Substitutions in a nanobody designed against a Nonlabens HPt domain

The target was an HPt domain-containing protein from Nonlabens: MSKNDILELEQLRESFGDDPETFVAVLEMFMQEVPMDYDDLISKMGQEDYYASGLLAHKVKSSYRMLGMEKETLLLQEIEDRAKRKENTHEIPVLFKQFQDGYEEGLKLIMRTIKHLKKKI

The starting nanobody, numbered sequentially rather than by an antibody scheme: QVQLQESGGGLVQAGGSLRLSCAASGNTFDILFMGWYRQAPGKERELVAGITFNGYTKYADSVKGRFTISRDNAKNTVYLQMNSLKPEDTAVYYCAVFRFDEGPEIKGHTYWGQGTQVTVSS

Folding the sequences together gives this model.
Amino acid sequence: MSKNDILELEQLRESFGDDPETFVAVLEMFMQEVPMDYDDLISKMGQEDYYASGLLAHKVKSSYRMLGMEKETLLLQEIEDRAKRKENTHEIPVLFKQFQDGYEEGLKLIMRTIKHLKKKI
Amino acid sequence: QVQLQESGGGLVQAGGSLRLSCAASGNTFDILFMGWYRQAPGKERELVAGITFNGYTKYADSVKGRFTISRDNAKNTVYLQMNSLKPEDTAVYYCAVFRFDEGPEIKGHTYWGQGTQVTVSS
Repeated sequence: MSKNDILELEQLRESFGDDPETFVAVLEMFMQEVPMDYDDLISKMGQEDYYASGLLAHKVKSSYRMLGMEKETLLLQEIEDRAKRKENTHEIPVLFKQFQDGYEEGLKLIMRTIKHLKKKI
Repeated sequence: QVQLQESGGGLVQAGGSLRLSCAASGNTFDILFMGWYRQAPGKERELVAGITFNGYTKYADSVKGRFTISRDNAKNTVYLQMNSLKPEDTAVYYCAVFRFDEGPEIKGHTYWGQGTQVTVSS
């Protein structure tokens, strides 16, 4: 992931038009909401509670999809699917590790996007 | 499909208070973001306040400290408490929600209410 990339926010632009104040508000709320869910997801994974992990993966996936973060969305979708079907659940920790490996860089991308958008307000 | 119904608008003198409500009905599963927008005559619609599922909020600078957004997830209802109202707050206030459809094409959509008039007199 390039240090200088920013998010395109295609879903939000289609829904709200070019509205940087809305985009900043959504991104700033995401920066509060998702870390709380991420910590909860770590806890549920540590308890091997894959049912609860799947529910949280669904919610967090929706947040990343709203922001157009496809890599994170696909990993969380894979977790959700296995948890829901109770199939290949031994793969869930492996998929979660892959998500965790990119998590901090994902947050940095969001922060750069906020900074970029604030110049336009 | 989501239907939104705003209520609670009206005429109030400067310094007064109003409480807006927005009830979401229909397919309300997986609402990510709920918010209040306003549009004054001749101006573009602007975000007033937003709230996430877990209750994290964001406010426009012009209303910070005076307005409070909250939600009741069991009722799929969002509220806007407006205190210390100013003539500059006069606008039509719109409720908005963002959610993803569950169909084969997973795409986000914003649903808008019809709006409720808030008029603040000097």

Every structure and every effect on binding described here was computed, not measured.

In the Phe29→Leu/Leu32→Met/Asn54→Met/Phe98→Asp variant, predicted recognition of the target was far poorer than for the starting design, which stayed as the reference. No reliable pose emerged. In the reference, Asn54 hydrogen-bonded to the target's Glu33 and Asp37, and Phe98 lay against its Ser15 and Met66. Losing those bonds or putting a charge beside methionine could have hurt, but neither was tested alone.

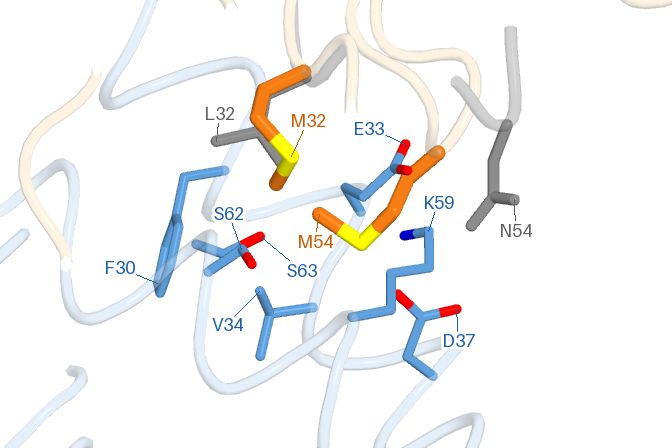
Asn54→Met and Leu32→Met laid onto the earlier pose near target Glu33, Asp37 and Ser62, with old side chains gray, new ones orange and target residues blue. Dashes in these pictures mark polar contacts in a single prediction; the discussion ignores those that don't recur across predictions.

With Leu32→Tyr/Phe33→Trp/Asn54→Asp/Phe98→Val in place, modelled binding was weaker than for the reference. Tyr32 added hydrogen bonds to the target's Glu33 and Ser63, while Trp33 and Val98 both packed on its Phe16 and Met66. Asp54 formed a salt bridge with target Lys59, but brought a negative charge close to Glu33 and Asp37, the former partners of Asn54. That repulsion may have outweighed the gains.

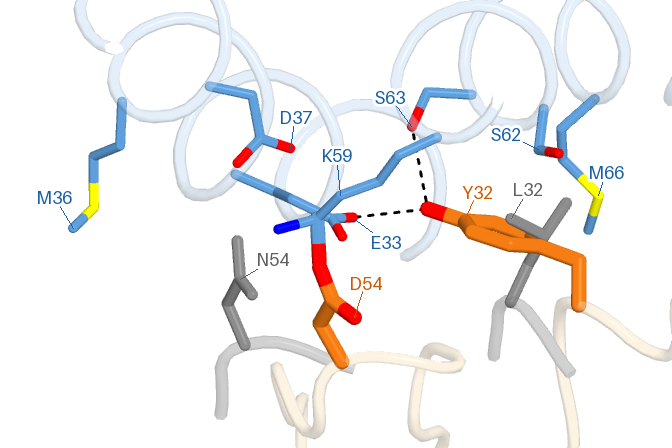
Leu32→Tyr and Asn54→Asp with target Glu33, Asp37, Lys59 and Ser63.

The binder was next changed by Asp30→Gln/Leu32→His/Phe100→Tyr/Lys107→Leu. What followed was a large predicted impairment, with no trustworthy pose. The original Asp30 had hydrogen-bonded to the target's His58 and Ser62, and Lys107 had paired with its Glu14. Both charges were gone, and the two residues covering target Met66, Leu32 and Phe100, had become more polar. Any of these could have contributed.

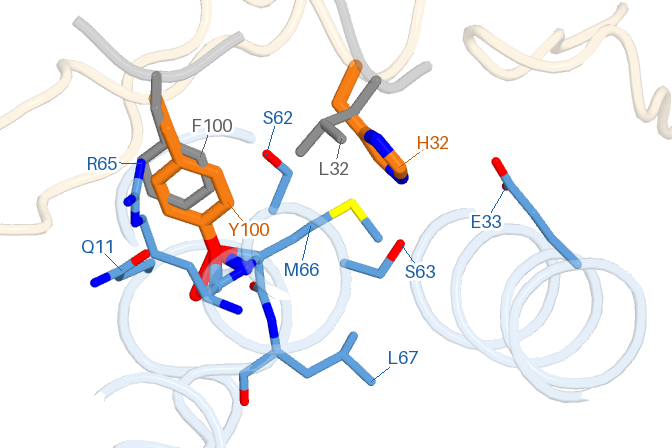
Phe100→Tyr and Leu32→His with target Ser62, Arg65 and Met66.

Carrying Thr57→Met/Thr110→His, the modelled complex appeared less stable than the reference. The binder's Thr57 had only grazed target Met29, and methionine there found no lasting contact. In CDR3, Thr110 had packed on the target's Phe16, whereas His110 lay against Glu14 instead. Giving up the Phe16 contact was a plausible cause, though both substitutions came together.

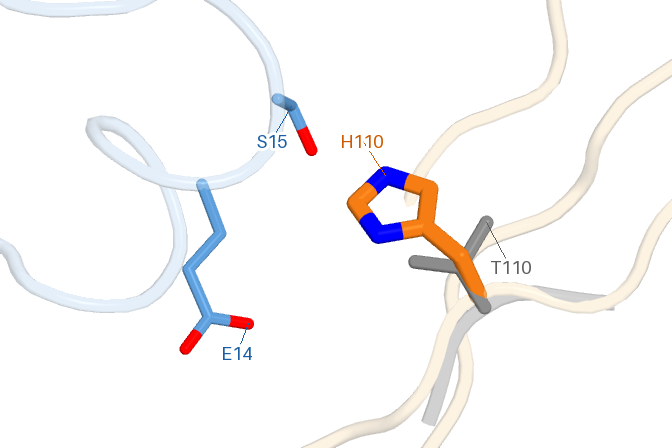
Thr110→His beside target Glu14 and Ser15, with the old binder laid onto the new pose.

The Asp30→His/Phe53→Tyr/Thr57→Leu/Thr110→Val mutant was expected to bind much less avidly than the reference, and could not be placed on the target with confidence. The replacements for Phe53, which had rested on target Lys59, and Thr110, on target Phe16, were conservative in shape. Removing the Asp30 carboxylate was the sharper chemical change, and so a reasonable suspect.

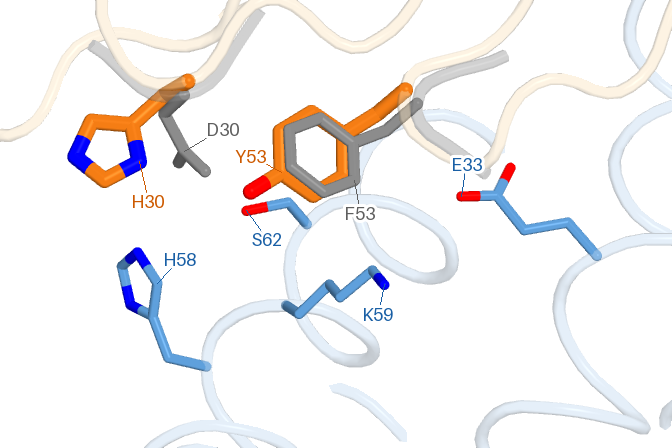
Phe53→Tyr and Asp30→His with target His58, Lys59 and Ser62.

In the Phe33→Trp/Phe98→Leu/Phe100→Tyr/Lys107→Leu variant, computed recognition was far poorer, and the pose was unresolved. The three phenylalanines had together covered a largely nonpolar surface including the target's Phe16, Val26, Met29 and Met66. Reshaping them all may have spoiled that fit, although the Lys107 salt bridge to target Glu14 was removed too.

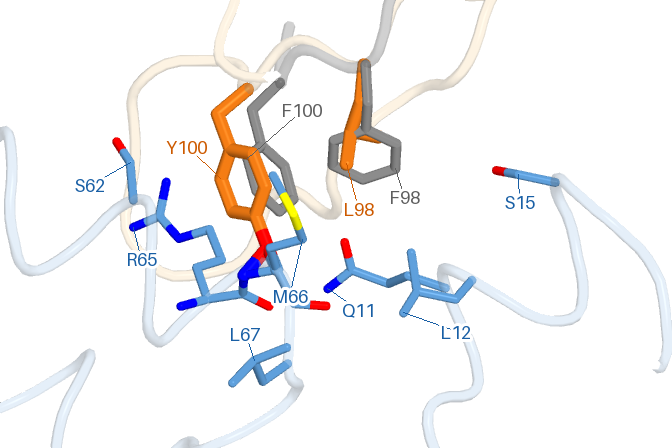
Phe100→Tyr and Phe98→Leu with target Ser15, Arg65 and Met66.

With Asp30→Asn alone in place, predicted binding was much weaker than for the reference. The nanobody adopted a different pose, in which Asn30 only brushed target Met29 and the hydrogen bonds to His58 and Ser62 were gone. Asparagine is nearly the same shape as aspartate, so the charge or hydrogen-accepting ability of the carboxylate probably mattered. That would also fit the earlier sets containing glutamine or histidine here.

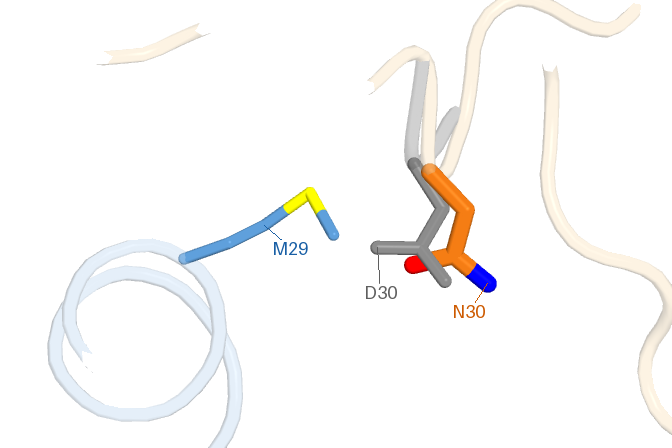
Asp30→Asn near target Met29, with the old binder laid onto the new pose.

The binder was then changed by Tyr56→Ser. There was essentially no net effect on predicted binding, and the reference was kept. The CDR2 tyrosine had lain across the target's Gln32, Glu33 and Met36. Serine packed on Met29 and Glu33 and hydrogen-bonded to the latter, while the binder's Phe98 picked up target Leu12 and Phe16. These gains apparently offset the missing ring.

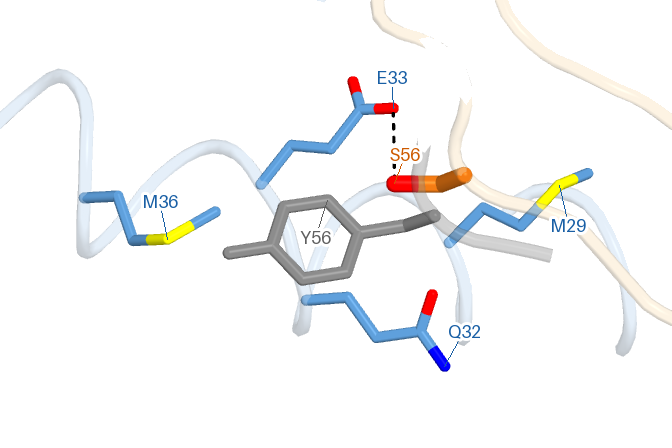
Tyr56→Ser with target Met29, Gln32, Glu33 and Met36.

Carrying Asp30→Leu/Asn54→Phe/Tyr56→Trp/Phe98→Thr, the predicted complex appeared far less stable than the reference and had no dependable pose. Hydrophobic side chains at binder positions 30 and 54 could not reproduce the side-chain hydrogen bonds to the target's His58, Ser62, Glu33 and Asp37. Losing Asp30 might have been enough, so this said little about Trp56 or Thr98.

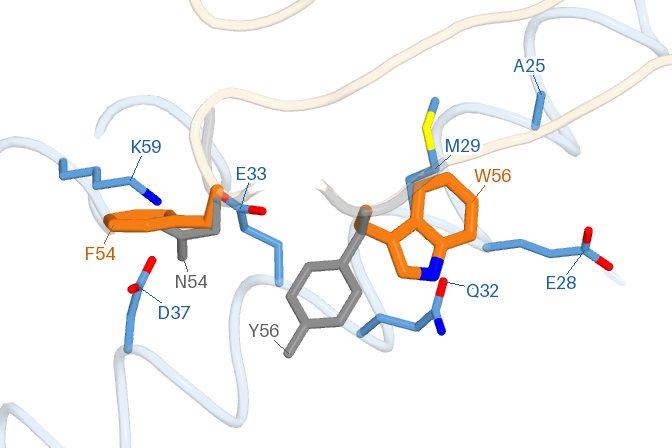
Asn54→Phe and Tyr56→Trp laid onto the earlier pose near target Gln32, Glu33 and Asp37.

The Leu32→Ile/Ile106→Pro/His109→Tyr/Thr110→Ala mutant was expected to bind more avidly and became the reference, with all four substitutions carried forward. Ile32 still packed on the target's Ser62 and Met66, Pro106 still met Arg65, and Tyr109 was as marginal at Ser15 as histidine had been. Ala110 kept the contact with target Phe16 and added packing and a backbone hydrogen bond to Ser15, while Phe98 gained target Leu12 and Phe16. A smaller side chain at 110 may have let CDR3 settle closer, but this variant alone could not apportion the credit.

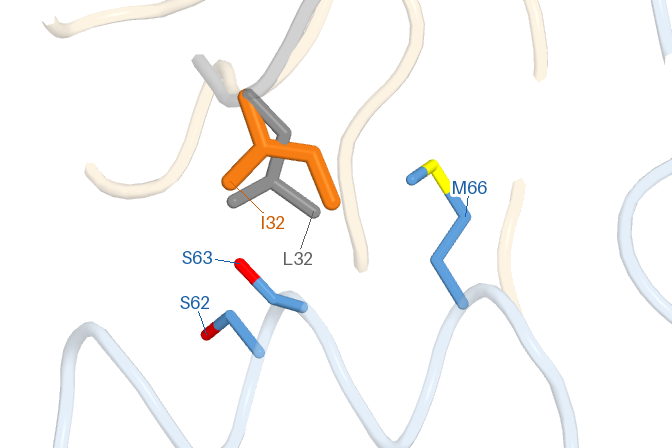
Leu32→Ile with target Ser62, Ser63 and Met66.

In the Ala110→Thr variant, which reversed just one of those substitutions, predicted recognition was far poorer than for the new reference. Threonine still packed on the target's Ser15 and Phe16, but the backbone hydrogen bond disappeared. Alanine therefore mattered in this background, perhaps because a branched side chain held the main chain away from the target. A preference for small size would also fit the earlier histidine and valine sets.

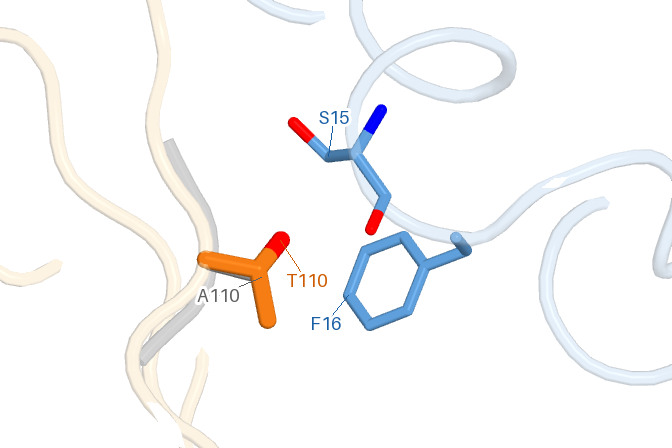
Ala110→Thr with target Ser15 and Phe16.

With Tyr56→Phe/Arg99→Ile in place, modelled binding was stronger, and this became the reference. Phe56 covered the target's Gln32, Glu33 and Met36 as tyrosine had, so the hydroxyl seemed dispensable. Neither residue at binder position 99 made steady contact. Elsewhere, Asn54 gained a hydrogen bond to target Glu33 and packing on Met36, and the binder's Glu102 formed a salt bridge with target Lys61. Ala110 lost its hydrogen bond, suggesting that this bond was not the whole of alanine's advantage. The contacts did not reveal which substitution helped.

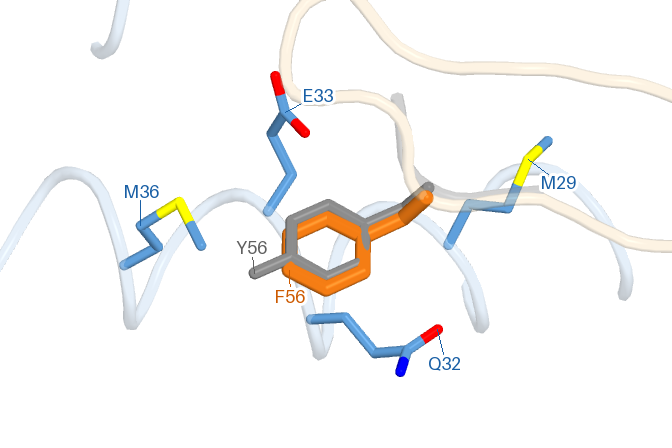
Tyr56→Phe with target Gln32, Glu33 and Met36.

The binder was changed by Ile32→Tyr/Thr52→Lys/Phe56→Tyr/Phe100→Gln. The predicted result was severe impairment, without a credible pose. Thr52 had sat against the target's Met29 and Phe30 while hydrogen-bonding to Glu33, and Ile32 had also touched Phe30. Lysine and tyrosine may have been too bulky there, though the loss of the Phe100 ring from target Gln11 and Arg65 was another candidate.

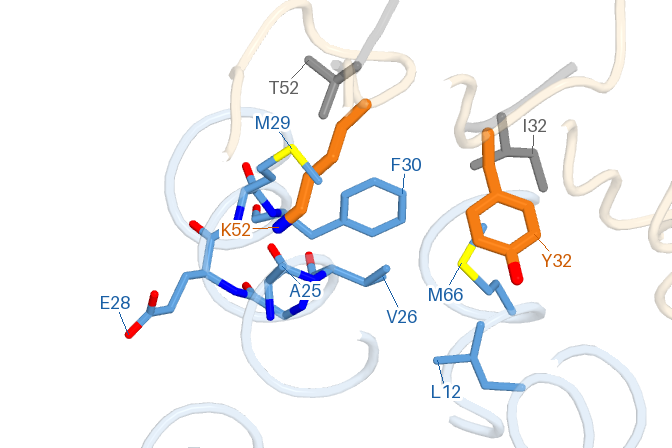
Thr52→Lys and Ile32→Tyr laid onto the earlier pose near target Met29, Phe30 and Met66.

Carrying Asn54→Lys/Thr57→Phe, the computed complex appeared much less stable than the reference. Phe57, like threonine, hardly reached target Met29. Lys54 made a salt bridge with the target's Asp37, but came close to its positively charged Lys59 and gave up the hydrogen bonds to Glu33. The binder's Thr52 also lost hold of Glu33, and Asp30 lost its bond to His58. Taken with the Asp54 variant, this suggested that either charge at position 54 meets a like charge on the target, although neither was tested alone.

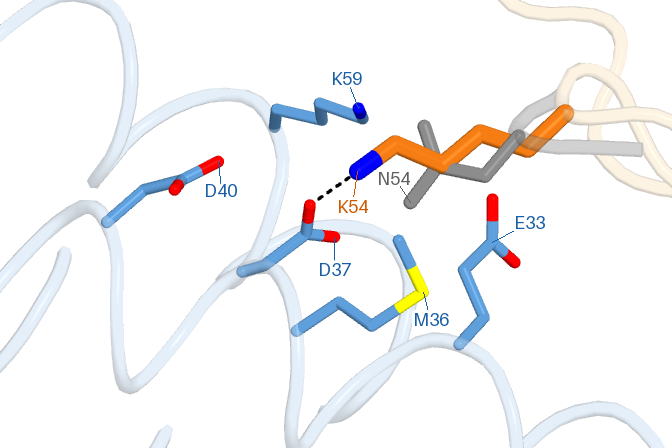
Asn54→Lys with target Glu33, Asp37 and Lys59.

The Ile32→Val/Phe98→Trp/Gly108→Asn/Tyr109→Val mutant was expected to bind far less avidly than the reference, and no convincing pose was found. Phe98 had fitted among the target's Leu12, Ser15, Phe16 and Met66, where tryptophan might not have had room. Gly108 had made a backbone hydrogen bond to target Gln11, a close approach that a side chain could have disturbed.

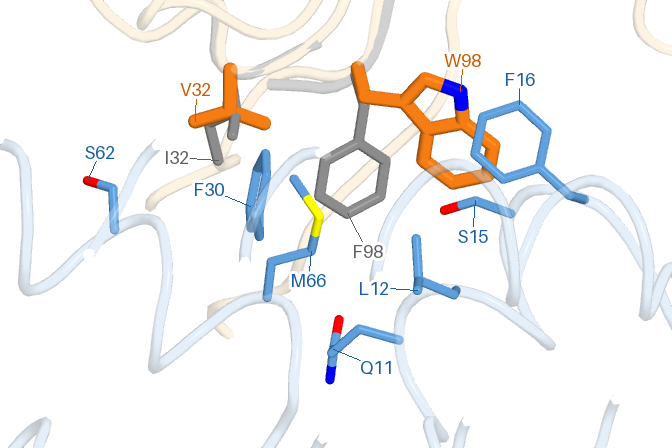
Phe98→Trp and Ile32→Val laid onto the earlier pose near target Leu12, Phe16 and Met66.

In the Lys58→Asn variant, predicted recognition was better, and the substitution was kept. Asparagine preserved the packing on the target's Ala25 and Met29 and replaced the salt bridge to Glu28 with a hydrogen bond. The binder's Phe33 left target Met29 and gained Leu12, Phe30 and Met66. The shorter side chain may have allowed that ring to seat more deeply, repaying the lost charge pair.

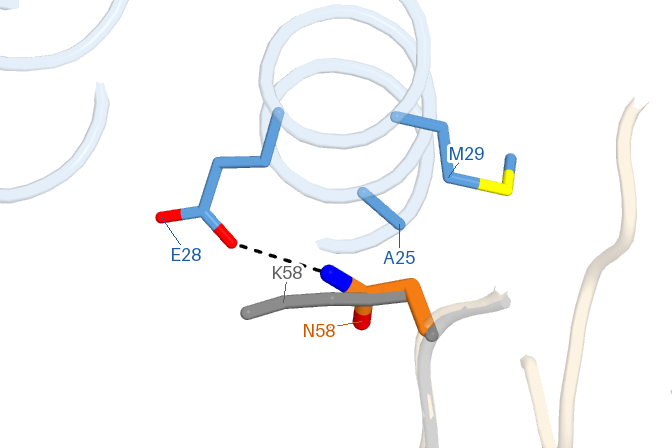
Lys58→Asn with target Ala25, Glu28 and Met29.

That variant was the best overall, with a confidently modelled interface and much better predicted binding than the starting design. It carried Leu32→Ile/Tyr56→Phe/Lys58→Asn/Arg99→Ile/Ile106→Pro/His109→Tyr/Thr110→Ala.

Its sequence was: QVQLQESGGGLVQAGGSLRLSCAASGNTFDIIFMGWYRQAPGKERELVAGITFNGFTNYADSVKGRFTISRDNAKNTVYLQMNSLKPEDTAVYYCAVFIFDEGPEPKGYAYWGQGTQVTVSS

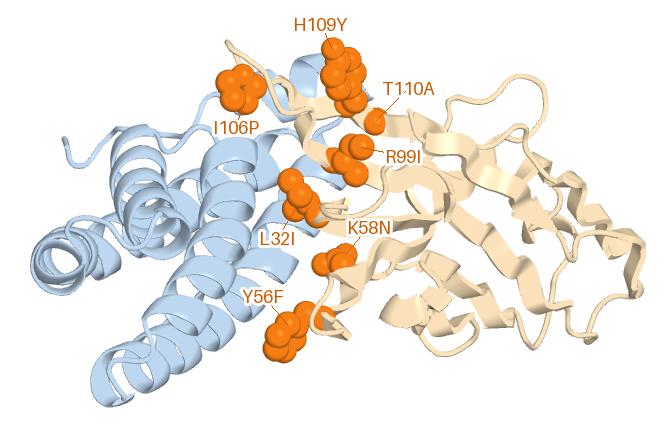
The whole final complex, with the target pale blue, the binder pale orange and side chains that differ from the start as orange spheres.

For this target, the predictions favored nonpolar cover over its Leu12, Phe16, Val26, Phe30 and Met66, supplied chiefly by the binder's Ile32, Phe33 and Phe98, with framework Tyr37 and Trp112 also on Phe16. Phe100 and Pro106 lay against target Arg65. In CDR3, the small Gly108 and Ala110 brought the backbone up to target Gln11 and Ser15.

Around that core, they favored a carboxylate at binder position 30 facing target His58, and compact neutral polar residues in CDR2: Thr52 and Asn54 for the target's Glu33 and Asp37, and Asn58 for its Glu28. Position 56 was more forgiving, accepting tyrosine, serine or phenylalanine. Single substitutions gave the firmest support to Asp30, Asn58 and Ala110.

The predictions argued against neutralizing Asp30 or enlarging Ala110 and, less directly, against charging position 54, crowding Thr52 or reshaping the core phenylalanines. A new salt bridge was no guarantee of better predicted binding, especially where the target held both charges close together.